The surface that this nanobody covers on an Actinomycetes SEC-C motif-containing protein is built from helices, strands and loops, and mixes aromatic and aliphatic side chains with charged ones.

Target: MSQNTDNGLRCPCGTGETYGQCCGRFHAGSAAPTAEALMRSRYCAYALLARDPHRFGAYLHETWDPATRPALAELREPGPEWVRLQILGTTGGPFDDTATVEFVALYRDDDGARHRMHEHSRFRREGGPWLYIDGDVR

Starting nanobody: QVQLVESGGGLVQAGGSLRLSCAASGSTISSLYVGWYRQAPGKQRDFLAVISSGGNTNYADSVKGRFTISRDNAKNTAYLQMNSLKVEDTAVYYCAAGWAGLSPTLYWGQGTQVTVSS

The predicted pose of the binder on its target:
Amino acid sequence: MSQNTDNGLRCPCGTGETYGQCCGRFHAGSAAPTAEALMRSRYCAYALLARDPHRFGAYLHETWDPATRPALAELREPGPEWVRLQILGTTGGPFDDTATVEFVALYRDDDGARHRMHEHSRFRREGGPWLYIDGDVR
Amino acid sequence: QVQLVESGGGLVQAGGSLRLSCAASGSTISSLYVGWYRQAPGKQRDFLAVISSGGNTNYADSVKGRFTISRDNAKNTAYLQMNSLKVEDTAVYYCAAGWAGLSPTLYWGQGTQVTVSS
Repeated sequence: MSQNTDNGLRCPCGTGETYGQCCGRFHAGSAAPTAEALMRSRYCAYALLARDPHRFGAYLHETWDPATRPALAELREPGPEWVRLQILGTTGGPFDDTATVEFVALYRDDDGARHRMHEHSRFRREGGPWLYIDGDVR
Repeated sequence: QVQLVESGGGLVQAGGSLRLSCAASGSTISSLYVGWYRQAPGKQRDFLAVISSGGNTNYADSVKGRFTISRDNAKNTAYLQMNSLKVEDTAVYYCAAGWAGLSPTLYWGQGTQVTVSS
């Protein structure tokens, strides 16, 4: 876990928990138990990326399906200011090896204008931790 | 690094059709989504259509039913079929490609002019 990340801050993923009690656990090495938990932890990694690009870029890379993921260097590049995450729905139960998460994320560009990203994301596991595959971006 | 080049724009009469191509080079787009956007003079760039790496599509309401996005990963190319064109569709059309999953990386083409005459 990055030493520059305050575990007591409110988790950027919007659960209302502190970062340390929420997505910080997964950034520290615990496996996310569901696709939704993984999605929230990946959002937080993007939201906190500027604080520790090497660590959070690596987290994004490690949790991304190798067949579909960008290079590690791409994941360490600066991104927009992420403002809010809203989970709209999920599929996949405790015995499934595939799952989906539909979400809206709000971000600000360099001019301060607000934008939204809407995605229906796909996830898988094969006897291991959940991995993000790809999604339908709207 | 991916470079995108749009082609297929031009002058067309209202009610007509055009097919735009977005040819990619440098790297494959097989793992990327591709989107089409347009910008009329003095206006903001508008979203039109997007196709995921797996082929799922979404459209802006203003073009739904008239425009069709597709991709051919073997040719490293995406397409926008535009039917029933209206004068209000006149704009510079851009393709863009990027990673899903909140990745900030987005590659843009240089644009192609579409002009619809009455």

Numbering runs sequentially along each chain, with no antibody scheme. At the start, the binder's CDR3 sets Leu102 among the target's Met39, Tyr43, Tyr46, Trp82, Phe103 and Met117, while CDR2 hydrogen-bonds to the target strand carrying Asp134 and Asp136.

All structures and outcomes are computed rather than measured, with shifts in binding reflecting how a structure prediction model scores each variant's interface. Each step changes the baseline, the best binder so far.

What happens with W99N + L102Y, both in CDR3? Predicted affinity falls sharply. The binder's Trp99 had rested on the target's Trp64 and Pro70, and Leu102 had filled the hydrophobic pocket. The variant cannot be placed reliably, so its contacts are unknown. Tyrosine may be too bulky for the pocket, though losing tryptophan could also matter.

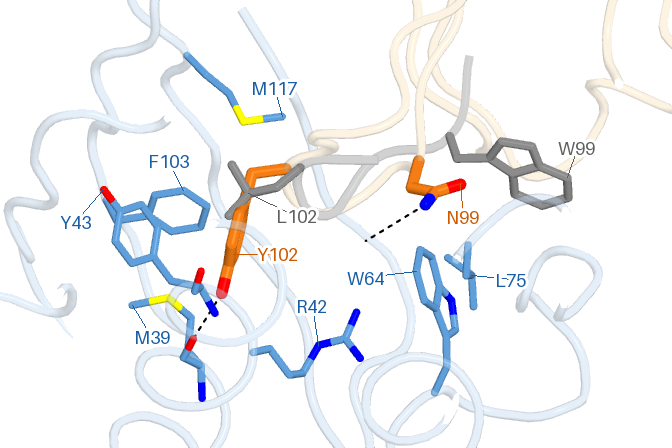
W99N + L102Y near the target's Tyr43, Trp64 and Phe103, with old side chains gray, new ones orange and target residues blue. The close-ups each come from a single predicted structure, whose polar contacts are dashed; the discussion ignores those that don't recur across predictions.

How does Y33R + S53T + L102T, spread across the three CDRs, fare? Predicted binding is greatly reduced. In the baseline, the binder's Tyr33 lies against the target's Val137, and Ser53 hydrogen-bonds to the target's Asp134. No dependable complex emerges for the variant. Small, polar threonine plausibly underfills the Leu102 pocket, but its effect is not isolated.

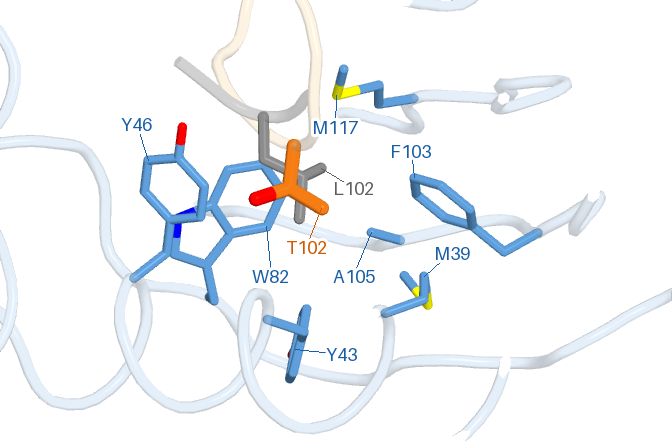
L102T among the target's Tyr43, Tyr46, Trp82 and Phe103.

What do the arginines of W99R + S103R do? The design is inferior by the score. Arg99 keeps the target's Pro70 and forms a salt bridge with its Glu74, but leaves its Trp64. Arg103, replacing a scarcely engaged serine, meets the target's Tyr46 and hydrogen-bonds to its Glu74 backbone. These gains may not repay the lost aromatic packing.

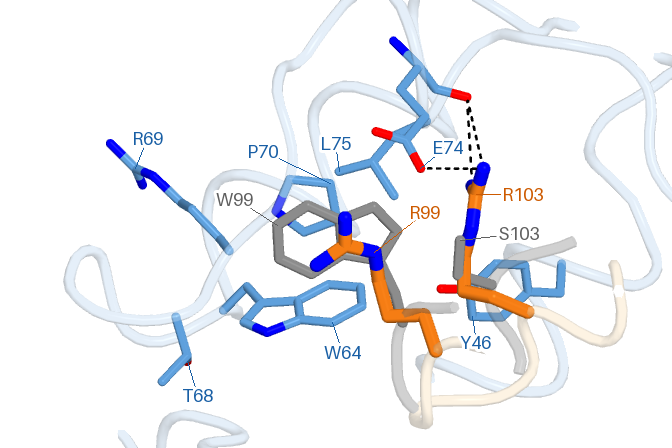
W99R + S103R beside the target's Tyr46, Trp64, Pro70 and Glu74.

What follows from S31L + G101V + Y107N? Predicted affinity falls steeply, and the binder's placement becomes uncertain. Its Ser31 had touched the target's Thr68, and its Tyr107 had only grazed the target's Glu74. Gly101 is the likelier sensitive site: its backbone hydrogen-bonds to the target's Tyr46, Glu119 and Tyr132, a close approach that branched valine could obstruct.

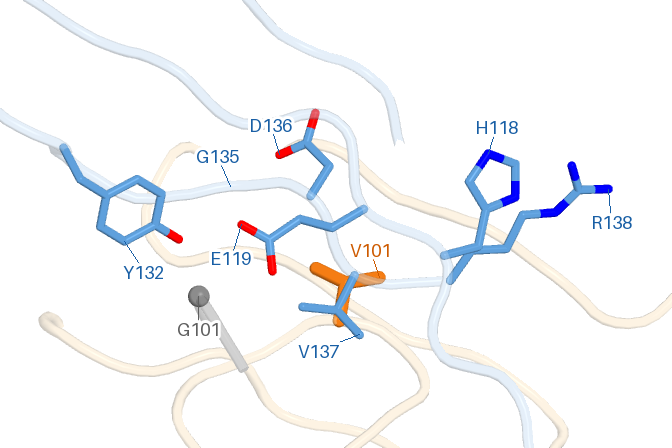
G101V, laid onto the baseline's pose, near the target's Glu119, Tyr132 and Gly135.

How does Y33N + W99R compare? It is far inferior by the score, with no trustworthy structure to inspect. The binder gives up the rings that covered the target's Val137, Trp64 and Pro70. The loss exceeds that of the earlier step containing W99R, which suggests that Tyr33 matters, although the accompanying changes differ.

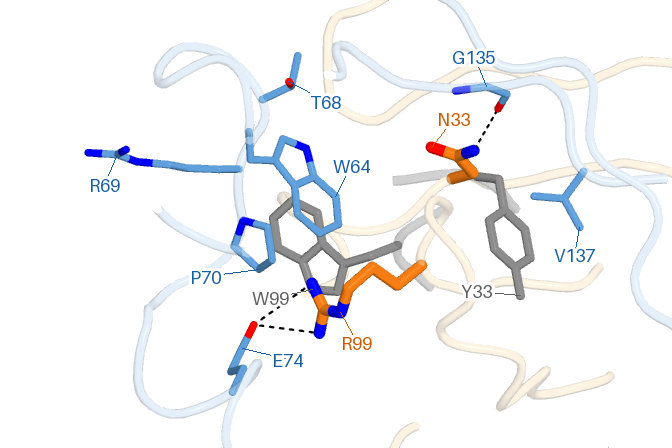
Y33N + W99R with the target's Trp64, Pro70 and Val137.

What is the effect of N56Y + P104L? Predicted binding is essentially unchanged, and the baseline stays. In CDR2, Tyr56 trades a hydrogen bond to the target's Asp136 for contact with its Arg122. In CDR3, proline had touched the target's Gly79 and Pro80, whereas leucine reaches its Pro80, Trp82 and Tyr107. A hydrophobic gain may be cancelling a polar loss.

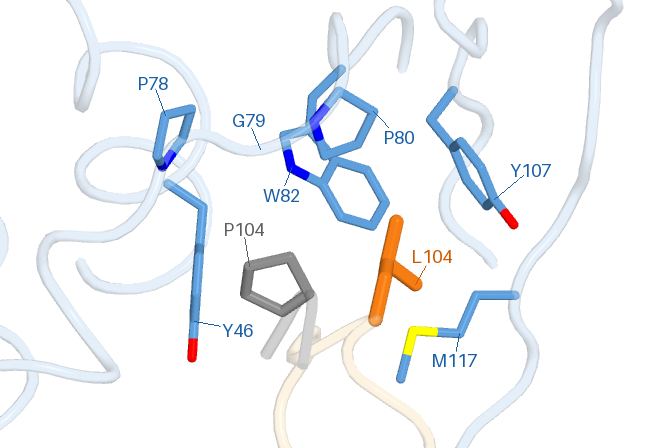
P104L beside the target's Pro80, Trp82 and Tyr107.

Where does W99Q + L102M leave the design? Predicted affinity holds about level, and neither change is kept. Gln99 still lies on the target's Trp64 and Pro70, so a ring seems dispensable there. Met102 retains leucine's pocket partners except the target's Met39, as might be expected of a flexible, nonpolar side chain of similar size.

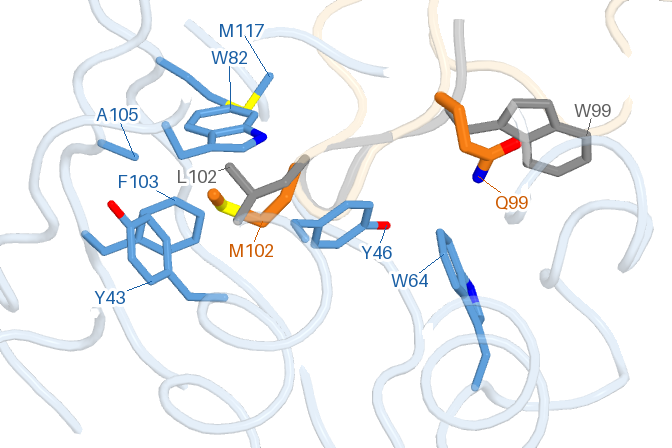
W99Q + L102M with the target's Tyr46, Trp64, Trp82 and Phe103.

What comes of G54R + P104I? Predicted binding is improved, and both changes enter the baseline. Where glycine had no lasting contact, Arg54 in CDR2 forms a salt bridge with the target's Asp134, despite lying against its like-charged Arg122. Ile104 reaches the target's Pro80, Trp82 and Tyr107, as leucine did. The charge pair, the wider hydrophobic contact or both could be responsible.

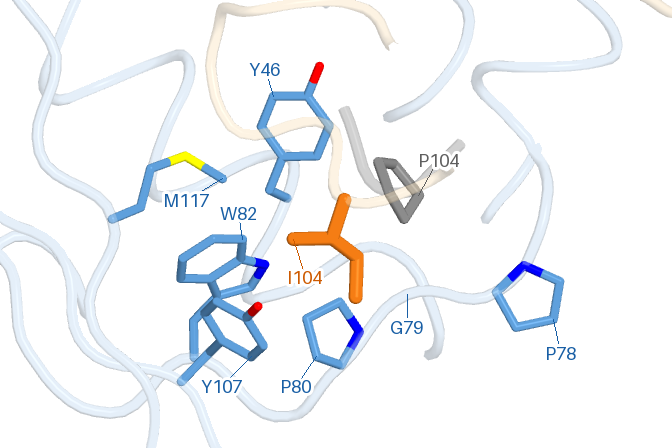
P104I near the target's Pro80, Trp82 and Tyr107.

How does this baseline respond to R54W + L102Y? Predicted affinity falls a long way, and no reliable binding mode is found. Tryptophan cannot keep the salt bridge to the target's Asp134. Tyrosine at binder position 102 again accompanies a large loss, consistent with a pocket too tight for it, though it is never tested alone.

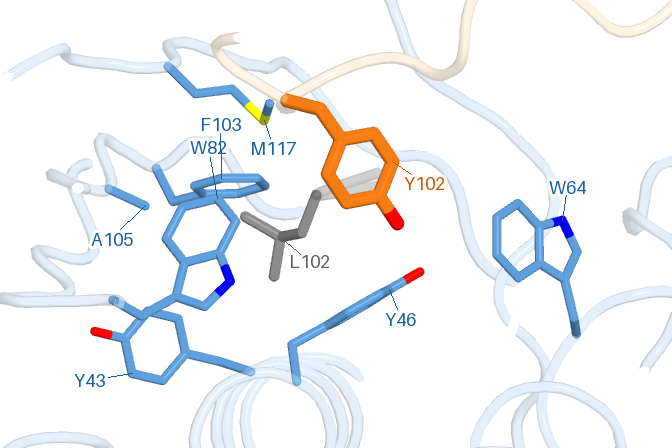
L102Y, laid onto the baseline's pose, among the target's Tyr43, Trp82 and Phe103.

What about S31G + N56L? Predicted binding is much reduced, leaving the new contacts unresolved. Glycine removes the CDR1 side chain that met the target's Thr68 and may loosen the loop, while leucine cannot hydrogen-bond to the target's Asp136. That bond was also lost with N56Y at no net cost, so it is probably not the whole explanation.

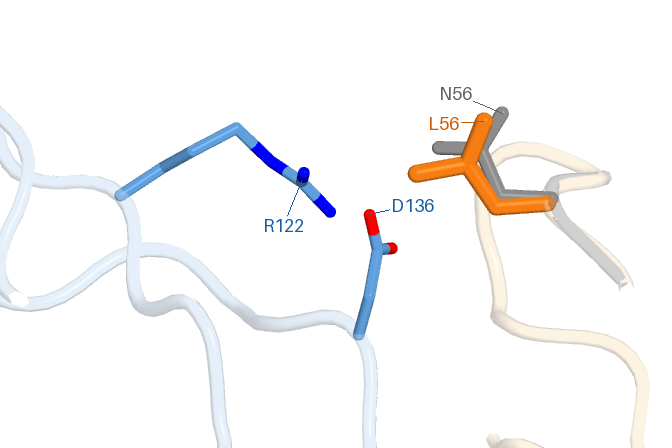
N56L, laid onto the baseline's pose, beside the target's Arg122 and Asp136.

What results from the rings introduced by S53H + A100Y? The variant is markedly inferior by the score and has no credible docked position. The binder's Ser53 had hydrogen-bonded to the target's Asp134, and Ala100 had sat against the target's Gly135. Both small residues lie close to that strand, where rings may not fit.

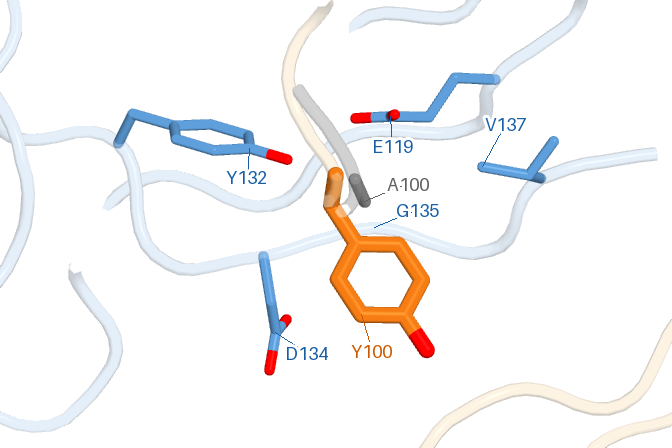
A100Y near the target's Tyr132, Asp134 and Gly135.

How does N58Y + A100S + S103R turn out? Predicted affinity rises, and all three changes are carried forward. Tyr58 rests on the target's Arg138, which asparagine only brushed. Ser100 stays against the target's Gly135 and adds hydrogen bonds to that backbone and to the target's Tyr132. Arg103 lies on the target's Tyr46 and engages its Glu74 through a salt bridge and a backbone hydrogen bond. Any of these gains may outweigh Leu102 losing touch with the target's Met39.

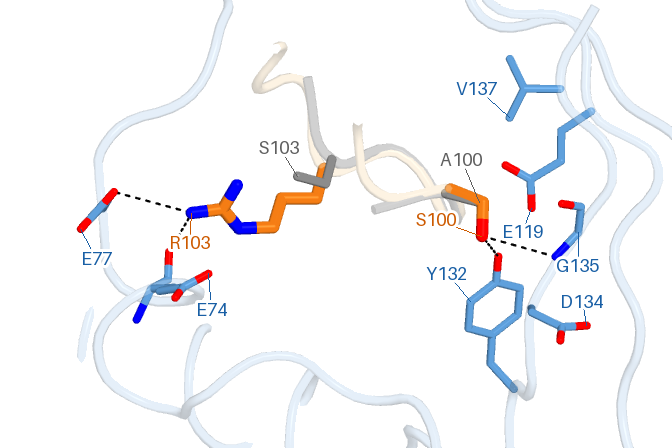
A100S + S103R with the target's Glu74, Tyr132 and Gly135.

What does S53G + S100T + L102M do? Predicted binding is severely reduced, and the complex is too uncertain to read. The binder's Ser53 was by now hardly touching the target's Asp134, and Met102 was tolerated earlier. Suspicion therefore falls on Thr100, whose extra methyl group could crowd the target's Gly135, though glycine might also unsettle CDR2.

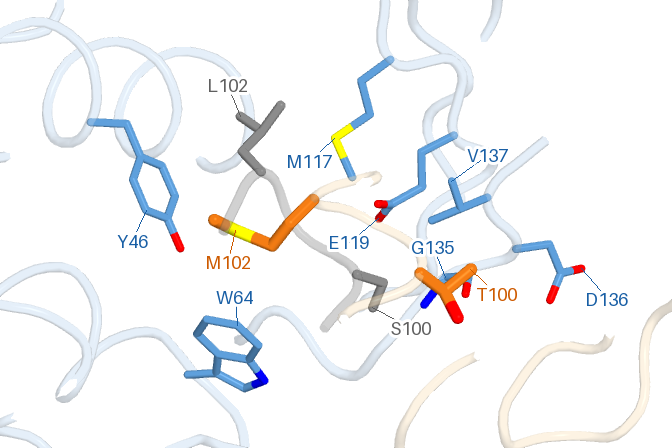
S100T + L102M, laid onto the baseline's pose, near the target's Tyr46, Met117 and Gly135.

What happens with W99R + T105R? The design is superior by the score and becomes the baseline. Arg99 loses tryptophan's contact with the target's Arg69, but keeps its Trp64 and Pro70 and adds a hydrogen bond to its Thr68 backbone. Arg105 finds no consistent partner, so contacts do not explain any contribution it makes. W99R appeared in losing steps earlier, which suggests that its value depends on the surrounding residues.

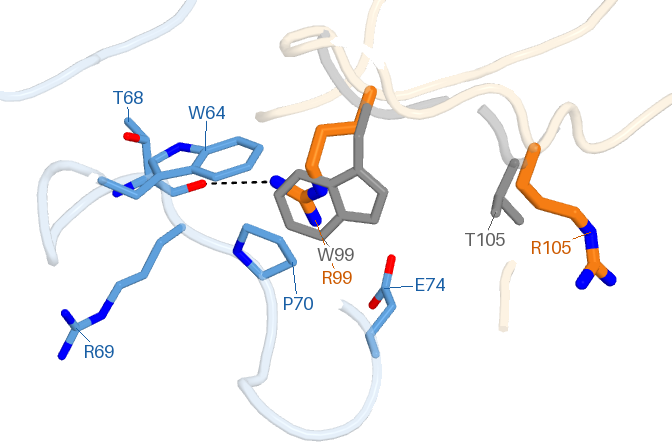
W99R + T105R with the target's Trp64, Thr68 and Pro70.

How does Y33S + R103S + I104L fare? Predicted affinity falls heavily. Ser33 no longer reaches the target's Val137, and Ser103 gives up the hold on its Glu74 and Leu75. Leu104 keeps isoleucine's partners, so the serines are the likelier cause. A new salt bridge from the binder's Arg105 to the target's Glu77 does not appear to compensate.

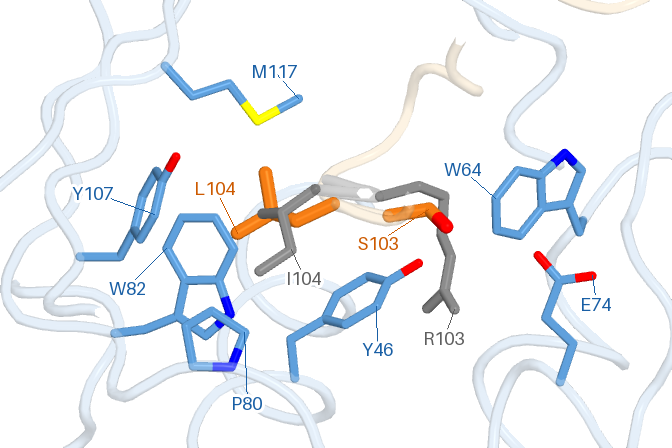
R103S + I104L beside the target's Tyr46, Glu74, Trp82 and Tyr107.

What is the effect of S52I + R103V? Predicted binding is strongly reduced. Ile52 cannot make serine's hydrogen bond to the target's Asp136, and Val103 retains only the target's Trp64. The binder's Tyr33, Arg54 and Asn56 also lose interactions with the target strand. Placing nonpolar side chains opposite acidic ones seems to disturb both sides of the interface.

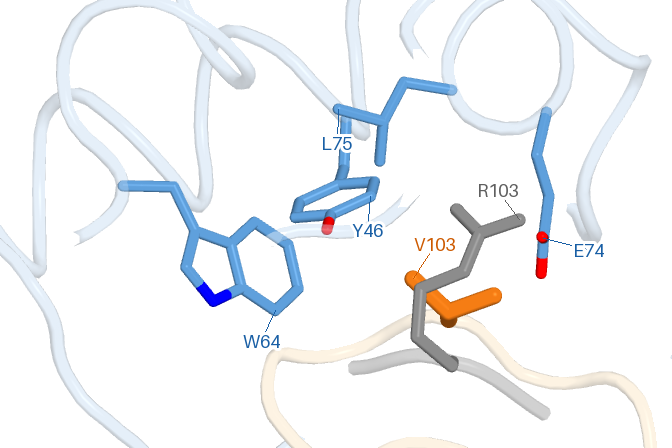
R103V near the target's Tyr46, Trp64, Glu74 and Leu75.

The best design overall carries G54R + N58Y + W99R + A100S + S103R + P104I + T105R. It is far superior to the start by the score, and its interface is predicted with confidence.

Final nanobody: QVQLVESGGGLVQAGGSLRLSCAASGSTISSLYVGWYRQAPGKQRDFLAVISSRGNTYYADSVKGRFTISRDNAKNTAYLQMNSLKVEDTAVYYCAAGRSGLRIRLYWGQGTQVTVSS

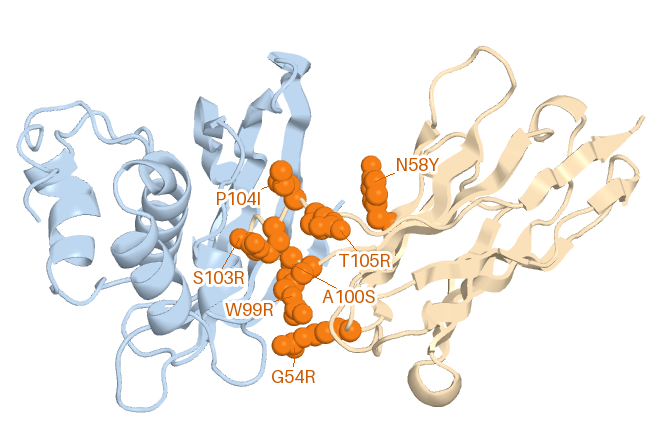
The whole final complex, with the target pale blue, the binder pale orange and side chains that differ from the start as orange spheres.

The predictions favor a binder whose CDR3 anchors in this target's hydrophobic pocket, with leucine at position 102, or possibly methionine. Beside it, they favor glycine at 101 for backbone hydrogen bonds, a small residue such as serine at 100, and an aliphatic side chain at 104 against the target's Pro80, Trp82 and Tyr107. Arginine suits binder position 103, facing the target's Glu74, and in the final setting also position 99.

Along the target's strand, the favored binder offers Ser52 and Asn56 to Asp136, Arg54 to Asp134, Tyr33 to Val137, and Tyr58 to the adjoining Arg138. Because changes always come in groups, these individual preferences remain inferences. The predictions disfavor designs with bulky or branched residues at binder positions 100 and 101, tyrosine or threonine at 102, loss of the ring at 33, or nonpolar replacements for the residues that engage the target's acidic side chains.